# Minibinder variants against a ribonuclease P protein

The target was the ribonuclease P protein component from Flavobacteriales.

Target sequence: MDDDGHREPHSRQGLNVSTPPSDSPDLKQGRDRSLKRRVVIDRVFAEGMSAKGFPLIARYALVAPDGPAPSRVAFTVSKKRLRKAVDRNRTKRLMRESWRLHRSTFESTLPPAHQWAVVLIFVGKALPTADEMERGMVKLLGRMCAPASDNA

Starting minibinder: QRLRVLPVQFKEGGKRKLQFVVDAPPEKVSPATRRRLVARAAREGGAPPEEVEELSREDQEAARRSGDARQASRLYIVARIPQ

Co-folded model of the target and the binder:
Amino acid sequence: MDDDGHREPHSRQGLNVSTPPSDSPDLKQGRDRSLKRRVVIDRVFAEGMSAKGFPLIARYALVAPDGPAPSRVAFTVSKKRLRKAVDRNRTKRLMRESWRLHRSTFESTLPPAHQWAVVLIFVGKALPTADEMERGMVKLLGRMCAPASDNA
Amino acid sequence: QRLRVLPVQFKEGGKRKLQFVVDAPPEKVSPATRRRLVARAAREGGAPPEEVEELSREDQEAARRSGDARQASRLYIVARIPQ
């Protein structure tokens, strides 16, 4: 991937090993799927919708397309949540993998001529297991597809 | 195979929208089913059915012109939710 973008907010994204392009409709991980532009990230936090699936929170919004992917995603784990860098990096890896495996239904909701901009935020207090991450991601993504109404 | 209908709400230009995405080409969704989806979107979104039809037609055309065959092969029904 060309590095004409800008640095990640506070944590290094995992290094994306190049995967040959696929002709299948399943989207390739790593091809311009990272949300890096600060203006877009700021807009997501200012105007975006929210969804929860412990140990995750998502903020997300529709933006103008930047590349062909249906969504661009930032994965965040703060030092306040996990002090050790190795734990933060492991948690981000779990977040990326579970997102990749389960994102397709949410990405199918994409309105025409738009792109989803998503910030995924880890809010757990300890290193999550893979099962905990998957359950949280599935719940989170389900809520992103059918957000709760504002009923009283 | 049964039709999958995926509801989503989102904001665009400060306005909320309710969208149903049907994972089937528009020509394979019966007119009766399409009418029910328009009526549902109008009801749930609080919008006139005529506006739902107009916005849905515009989105369907945008999907056709997108160059993305997967978008072109789906039916979109959209309602603008009043504030």

All structures and effects described here are predictions from a structural model, plausible but untested by experiment.

## Q71Y

Q71Y was predicted to be harmful. Gln71, in the binder's third helix, had only grazed the target loop from Leu110 to Ala113. With tyrosine there, the model could not place the binder reliably, so no particular contact explained the loss. The starting design remained the parent.

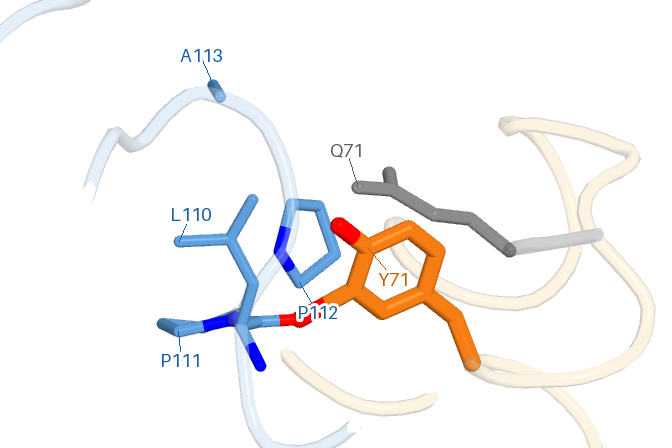
Q71Y beside target Leu110, Pro111, Pro112 and Ala113, with the old side chain gray, the new one orange and target residues blue. Only one of the repeated predictions is pictured each time, with dashes for its possible hydrogen bonds; the description keeps to bonds found in a majority of the models.

## K17F, D59Y and Q71F

Together, K17F, D59Y and Q71F left predicted affinity about unchanged. Binder Phe71 lay against target Leu110, Pro111 and Pro112, while position 59 traded target Pro112 for Pro111. Position 17 made no lasting contact either way. The binder shifted and its Phe10 left target Pro111, so gains and losses may have cancelled. The parent was kept.

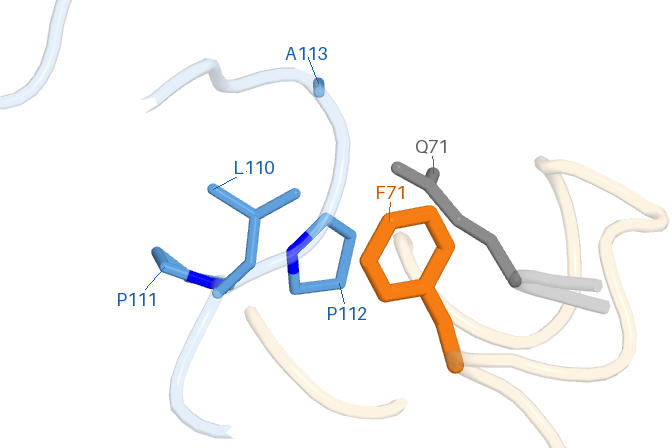
Q71F with target Leu110, Pro111, Pro112 and Ala113.

## P7Q and R40A

The variant with P7Q and R40A was predicted to bind more tightly. Pro7, in the binder's first strand, had only brushed target Cys145. Gln7 formed a backbone hydrogen bond with target Ala146 and rested against it and Ala148, while binder Val5 paired with the Ala148 backbone. Proline lacks an amide hydrogen, so replacing it plausibly let the strand pair with the target's C-terminal tail. Binder Ala40 just reached target Ala152, and its share was not isolated. This variant became the parent.

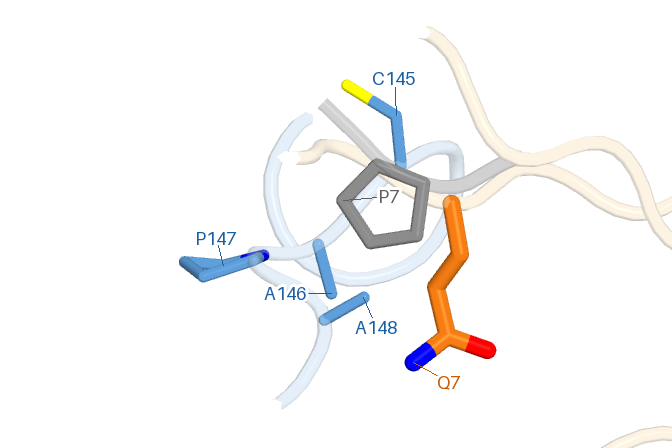
P7Q with target Cys145, Ala146, Pro147 and Ala148.

## Q71Y on the P7Q/R40A parent

This time the predicted effect of Q71Y was positive. In this parent, binder Gln71 had hydrogen-bonded to the backbone of target Leu110. Tyr71 instead lay against target Pro112, which also gained binder Asp68 and Arg70 as neighbors in place of Leu55 and Ala63. Aromatic rings pair well with proline, but given the earlier result, the benefit probably depended on the pose adopted after P7Q and R40A. Tyr71 was carried forward.

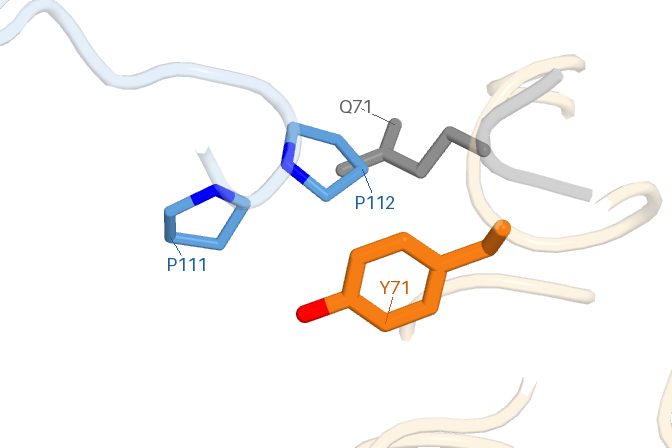
Q71Y with target Pro111 and Pro112, the old binder laid onto the new pose.

## E12Q and D68G

Predicted affinity fell sharply with E12Q and D68G. Binder Gln12 kept the hydrogen bond that glutamate had made to target His114. Gly68, in a binder loop, lost the aspartate's contact with target Pro112, and binder Arg70 and Tyr71 left that proline as the pose moved. Glycine may have loosened this region, although the lost charge at position 12 could also have mattered. Neither was kept.

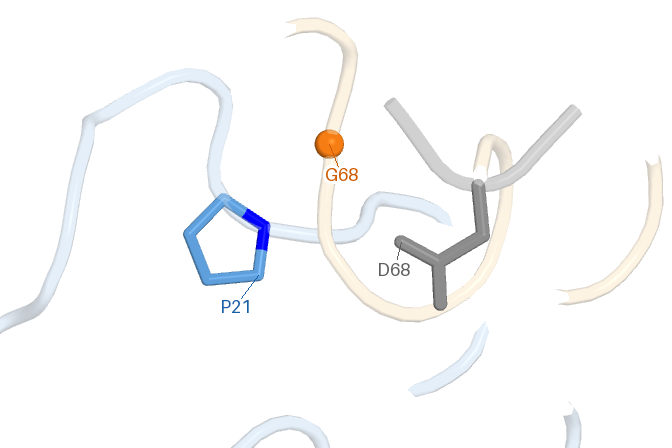
D68G with target Pro21, the old binder laid onto the new pose.

## V5S, Q19L and E58P

V5S, Q19L and E58P came out ahead in the prediction. Binder Ser5 preserved the backbone pairing with target Ala148 without valine's side-chain contact. In the second strand, Leu19 exchanged a hydrogen bond to the target's Thr109 backbone for nonpolar contact with Pro111, a suitable partner for leucine. Binder position 58 stayed clear of the target. In the shifted pose, binder Tyr71 also reached target Pro111, and binder Arg36 bonded to the backbone of target Asp150. All three substitutions entered the parent, with the credit undivided.

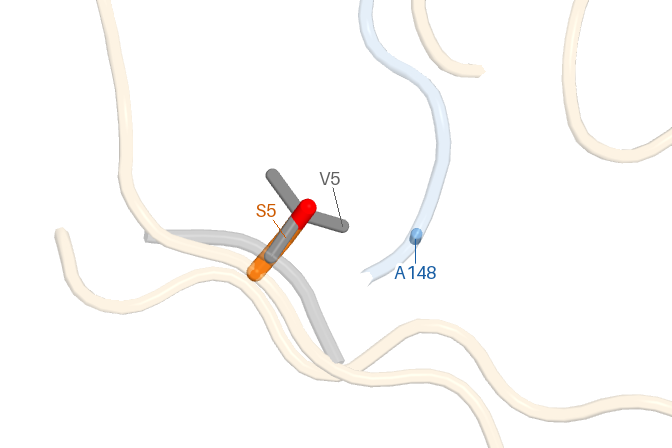
V5S with target Ala148.

## F10W, K11R and R36Y

The predicted effect of F10W, K11R and R36Y was strongly negative, and no dependable complex emerged. In the parent, Phe10 had sat against target Leu62 and Trp116, Lys11 against Met49, and Arg36 against the tail at Asp150 and Ala152. Tryptophan may have been too large for the phenylalanine's site, but any of the substitutions could have been responsible. The parent stood.

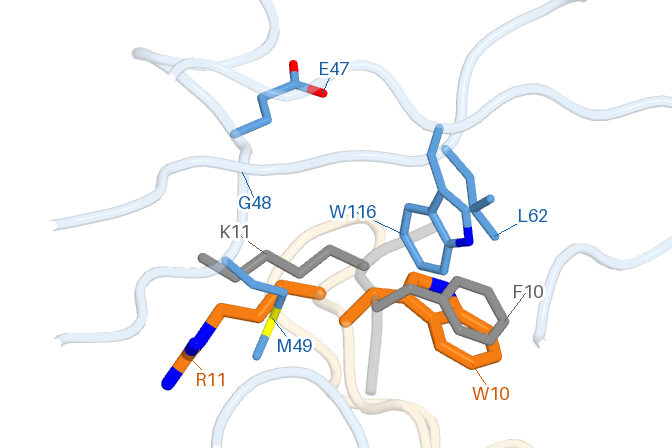
F10W and K11R with target Glu47, Gly48, Met49, Leu62 and Trp116, the variant laid onto the earlier design's pose.

## L6I, V8L and Q9Y

Combining L6I, V8L and Q9Y was predicted to be very harmful, and left the binder's position uncertain. In the parent's first strand, Leu6 had met target Thr105 and Thr109, Val8 had met Thr109 and Trp116, and Gln9 had skimmed Met49, Tyr60 and Trp116. The first two substitutions preserved nonpolar character, so shape may have mattered here, though Tyr9 also added bulk. All were dropped.

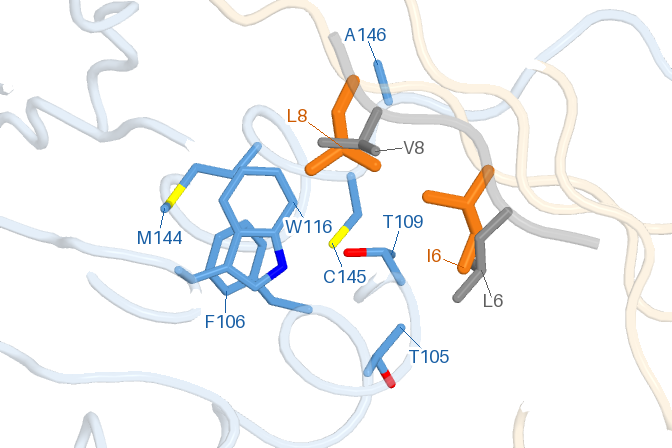
L6I and V8L with target Thr105, Phe106, Thr109, Trp116 and Met144 through Ala146.

## Q7E, V8L and Y76W

With Q7E, V8L and Y76W, the variant came out far behind in the prediction, without a trustworthy pose. The parent's Gln7 had bonded to the target backbone at Ala146 and Pro147, and its Tyr76, in the third strand, had covered target Pro111 and Pro112. Glutamate's side chain cannot donate a hydrogen bond as glutamine's can, and the other substitutions enlarged contacting residues. Leu8 again fell under suspicion without being isolated. The parent was retained.

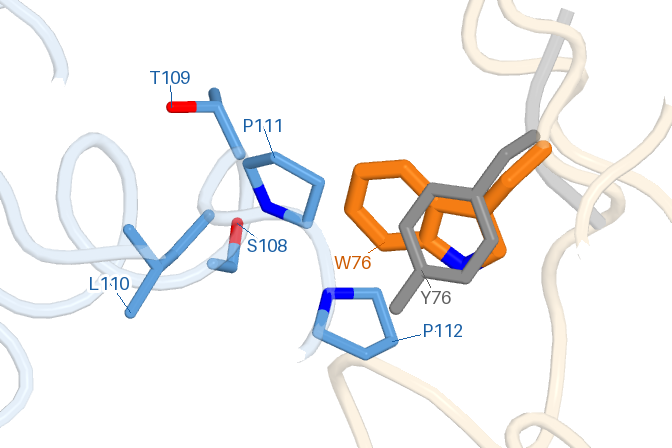
Y76W with target Ser108 through Pro112.

## F20I, R36M and A63G

F20I, R36M and A63G lowered predicted affinity substantially. Binder Ile20 lost the phenylalanine's contact with target Ala148, and Met36 only brushed target Asp150, where arginine had bonded to the backbone. Binder position 63 remained marginal at target Pro112. The pose moved, and binder Gln7 lost its bond to target Pro147, suggesting a poorer hold on the tail. The variant was set aside.

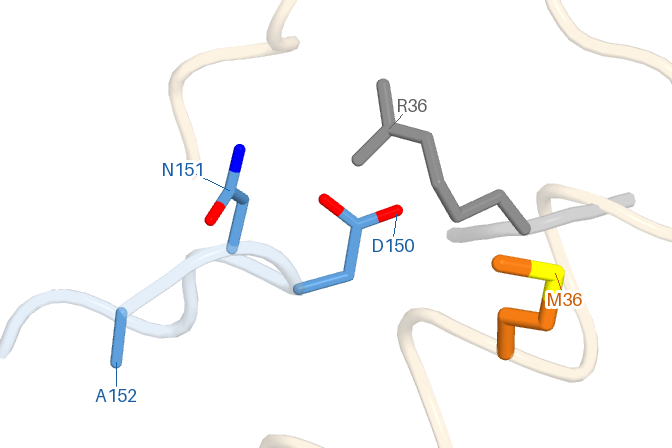
R36M with target Asp150, Asn151 and Ala152.

## E44L

E44L alone was predicted to make binding much weaker. Glu44, in the binder's first helix, had made no lasting target contact, and leucine only grazed target Ala148. The pose shifted and binder Arg36 lost its bond to target Asp150, but these changes did not readily explain so large a loss. Glu44 stayed.

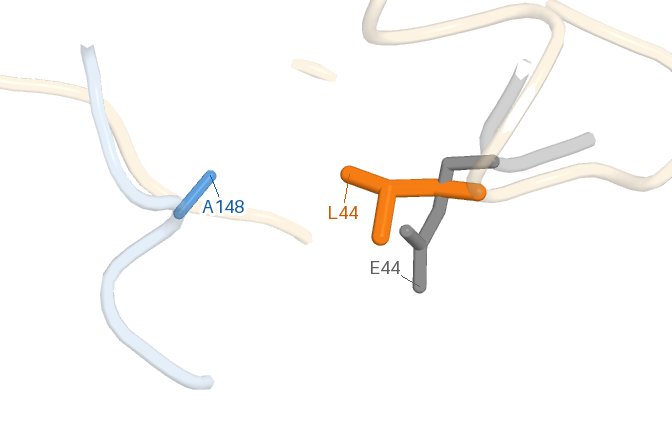
E44L with target Ala148.

## L3N, D59S and Y76Q

Predicted affinity dropped steeply with L3N, D59S and Y76Q, and the model found no reliable placement. In the parent, Leu3 had lightly touched target Asp150, and Asp59 the target's Pro111 and Pro112. Binder Tyr76 had met both prolines more fully, making the loss of its ring a plausible, unconfirmed cause. None was retained.

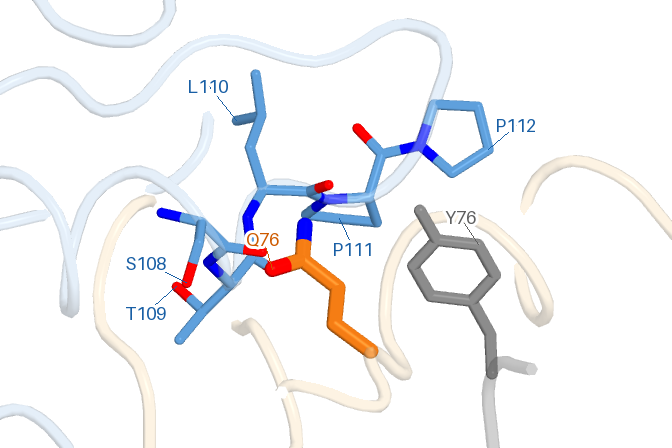
Y76Q with target Ser108 through Pro112, the variant laid onto the earlier design's pose.

## V8T

On its own, V8T had a large negative predicted effect. Binder Thr8 kept valine's contacts with target Thr109 and Trp116, reached Cys145 and hydrogen-bonded to the Met144 backbone, while the pose shifted. Threonine resembles valine in shape, so the likely cost was a hydroxyl in a site suited to nonpolar atoms, which the new bond did not repay. Val8 was kept.

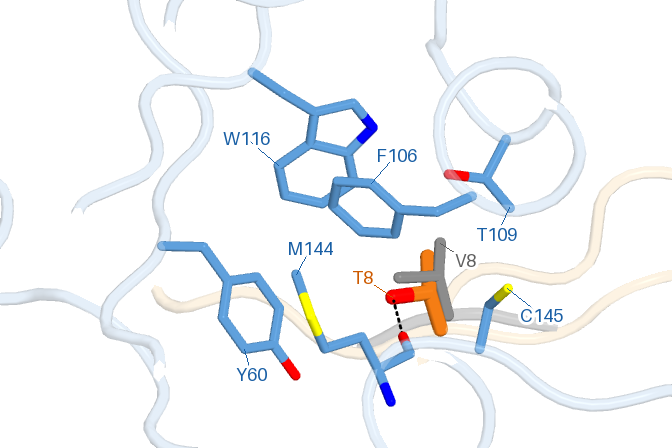
V8T with target Tyr60, Phe106, Thr109, Trp116, Met144 and Cys145.

## E12Q and L37M

The variant carrying E12Q and L37M was predicted to bind far more weakly. Binder positions 12 and 37 lost their faint contacts with target His114 and Asp150, respectively. As the binder moved, its Gln7 and Arg36 lost their bonds to target Pro147 and Asp150. The damage may therefore have been indirect, and E12Q again could not be judged separately. The parent was unchanged.

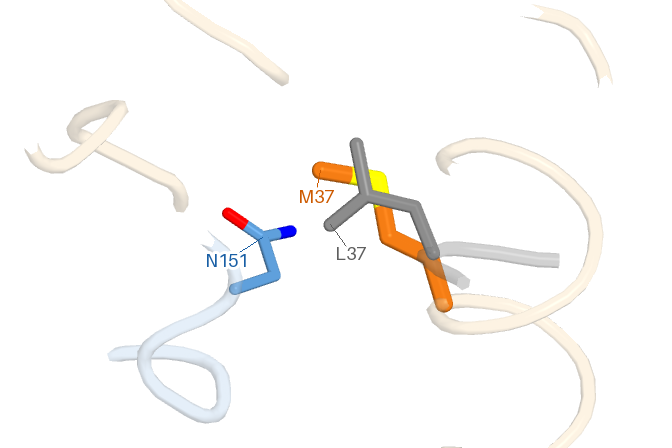
L37M with target Asn151, the old binder laid onto the new pose.

## L3H, Q9I and L37Y

L3H, Q9I and L37Y were together predicted to be highly harmful. Binder Ile9 met target Met49 and bonded through its backbone to Tyr60, binder Tyr37 settled against target Asp150, and binder His3 made no lasting contact. The shifted pose again lacked the bonds from binder Gln7 and Arg36 to the tail, and binder Ala62 left target Pro112. These losses may have outweighed the additions. The variant was discarded.

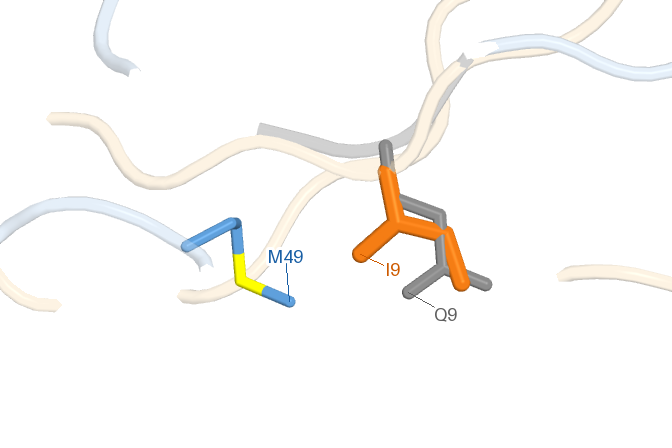
Q9I with target Met49.

## S5F and G45L

With S5F and G45L, the design fell well behind in the prediction. Binder Phe5 kept the backbone pairing with target Ala148 and added side-chain contact with it and Ser149. However, binder Gln7 and Phe20 left Ala148, and Gln7 lost its bond to target Pro147. The ring may have displaced the tail, or Leu45, which made no lasting target contact, may have disturbed the binder's first helix. Both were dropped.

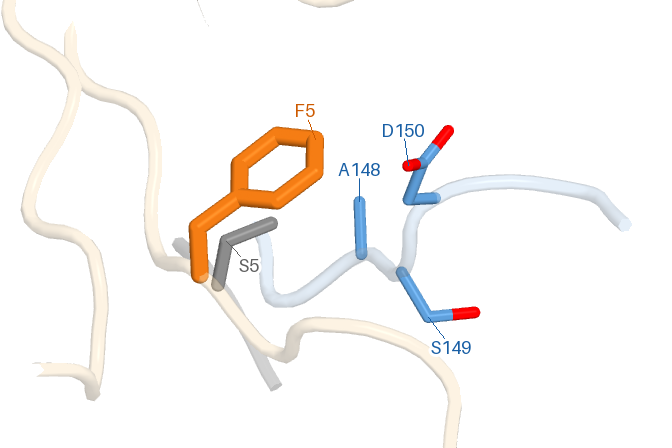
S5F with target Ala148, Ser149 and Asp150, the old binder laid onto the new pose.

## L37F and D59Y

Predicted affinity rose with L37F and D59Y. Both turned glancing contacts into fuller ones, with binder Phe37 against target Asp150 and binder Tyr59 against target Pro111. In the shifted pose, binder Ser5 and Arg74 gained bonds to the target backbone at Ala148 and Ser108. Binder Arg36 lost its backbone bond to target Asp150 but formed a salt bridge with it. Similar ring contacts had appeared in earlier variants without a net gain, so context probably mattered. The pair was carried forward.

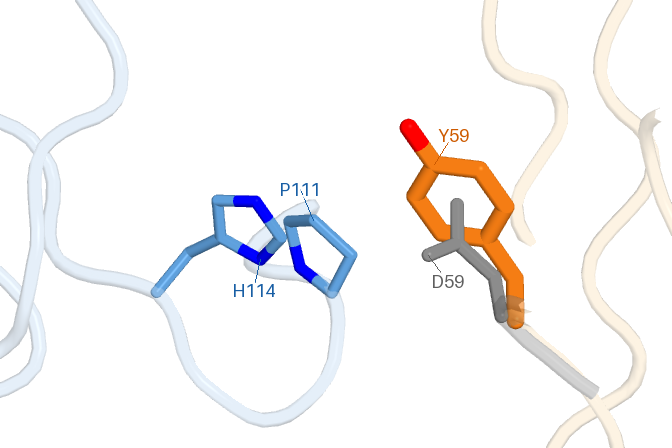
D59Y with target Pro111 and His114.

## Q7L, R43K and P58A

Q7L, R43K and P58A were predicted to weaken binding greatly. Binder Leu7 retained the backbone pairing with target Ala146 but lost glutamine's bond to Pro147 and its contacts with Ala146 and Ala148. Binder Lys43 lost arginine's bond to the target's Asn151 backbone and its contact with Ala152, while position 58 remained out of contact. A looser hold on the tail was the likely cause, and the parent was kept.

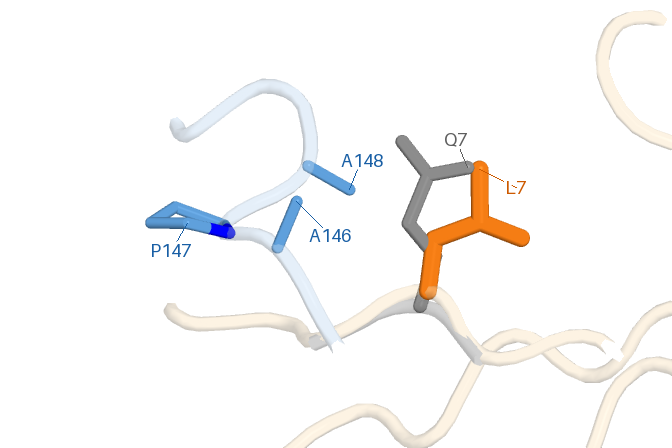
Q7L with target Ala146, Pro147 and Ala148.

## The final design

The best design carried V5S, P7Q, Q19L, L37F, R40A, E58P, D59Y and Q71Y. It came out far ahead of the start in the prediction, with a confidently modelled interface.

Final sequence: QRLRSLQVQFKEGGKRKLLFVVDAPPEKVSPATRRRFVAAAAREGGAPPEEVEELSRPYQEAARRSGDARYASRLYIVARIPQ

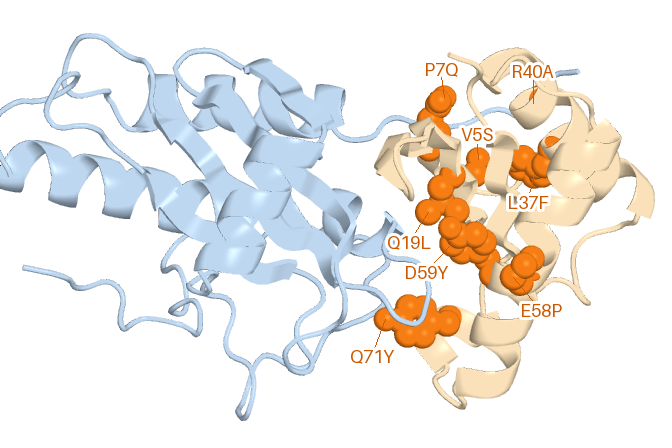
The final complex, with the target pale blue, the binder pale orange and side chains that differ from the start as orange spheres.

## What the predictions favored

The predictions favored a first strand that paired with the target's tail, through binder Ser5 at Ala148 and Gln7 at Ala146, with glutamine also bonding to Pro147. Binder Phe20, Arg36, Phe37, Ala40 and Arg43 held the tail from Ala148 to Ala152, combining nonpolar surface with arginines able to bind backbone or acidic groups.

The same strand needed well-fitted nonpolar side chains: binder Leu6 at target Thr105 and Thr109, Val8 at Thr109 and Trp116, and Phe10 at Leu62 and Trp116. The target's Pro111 and Pro112 suited aromatic and nonpolar partners, supplied by binder Leu19, Tyr59, Ala62, Tyr71 and Tyr76, although Tyr71 helped only after P7Q and R40A were in place.

The clearest substitutions to avoid were V8T and E44L, each predicted to be very harmful alone. Combinations that enlarged binder positions 8 or 10, replaced Tyr76 or removed Gln7's side-chain bond also fared poorly. Added contacts were no guarantee of higher predicted affinity, especially when existing contacts with the tail were lost.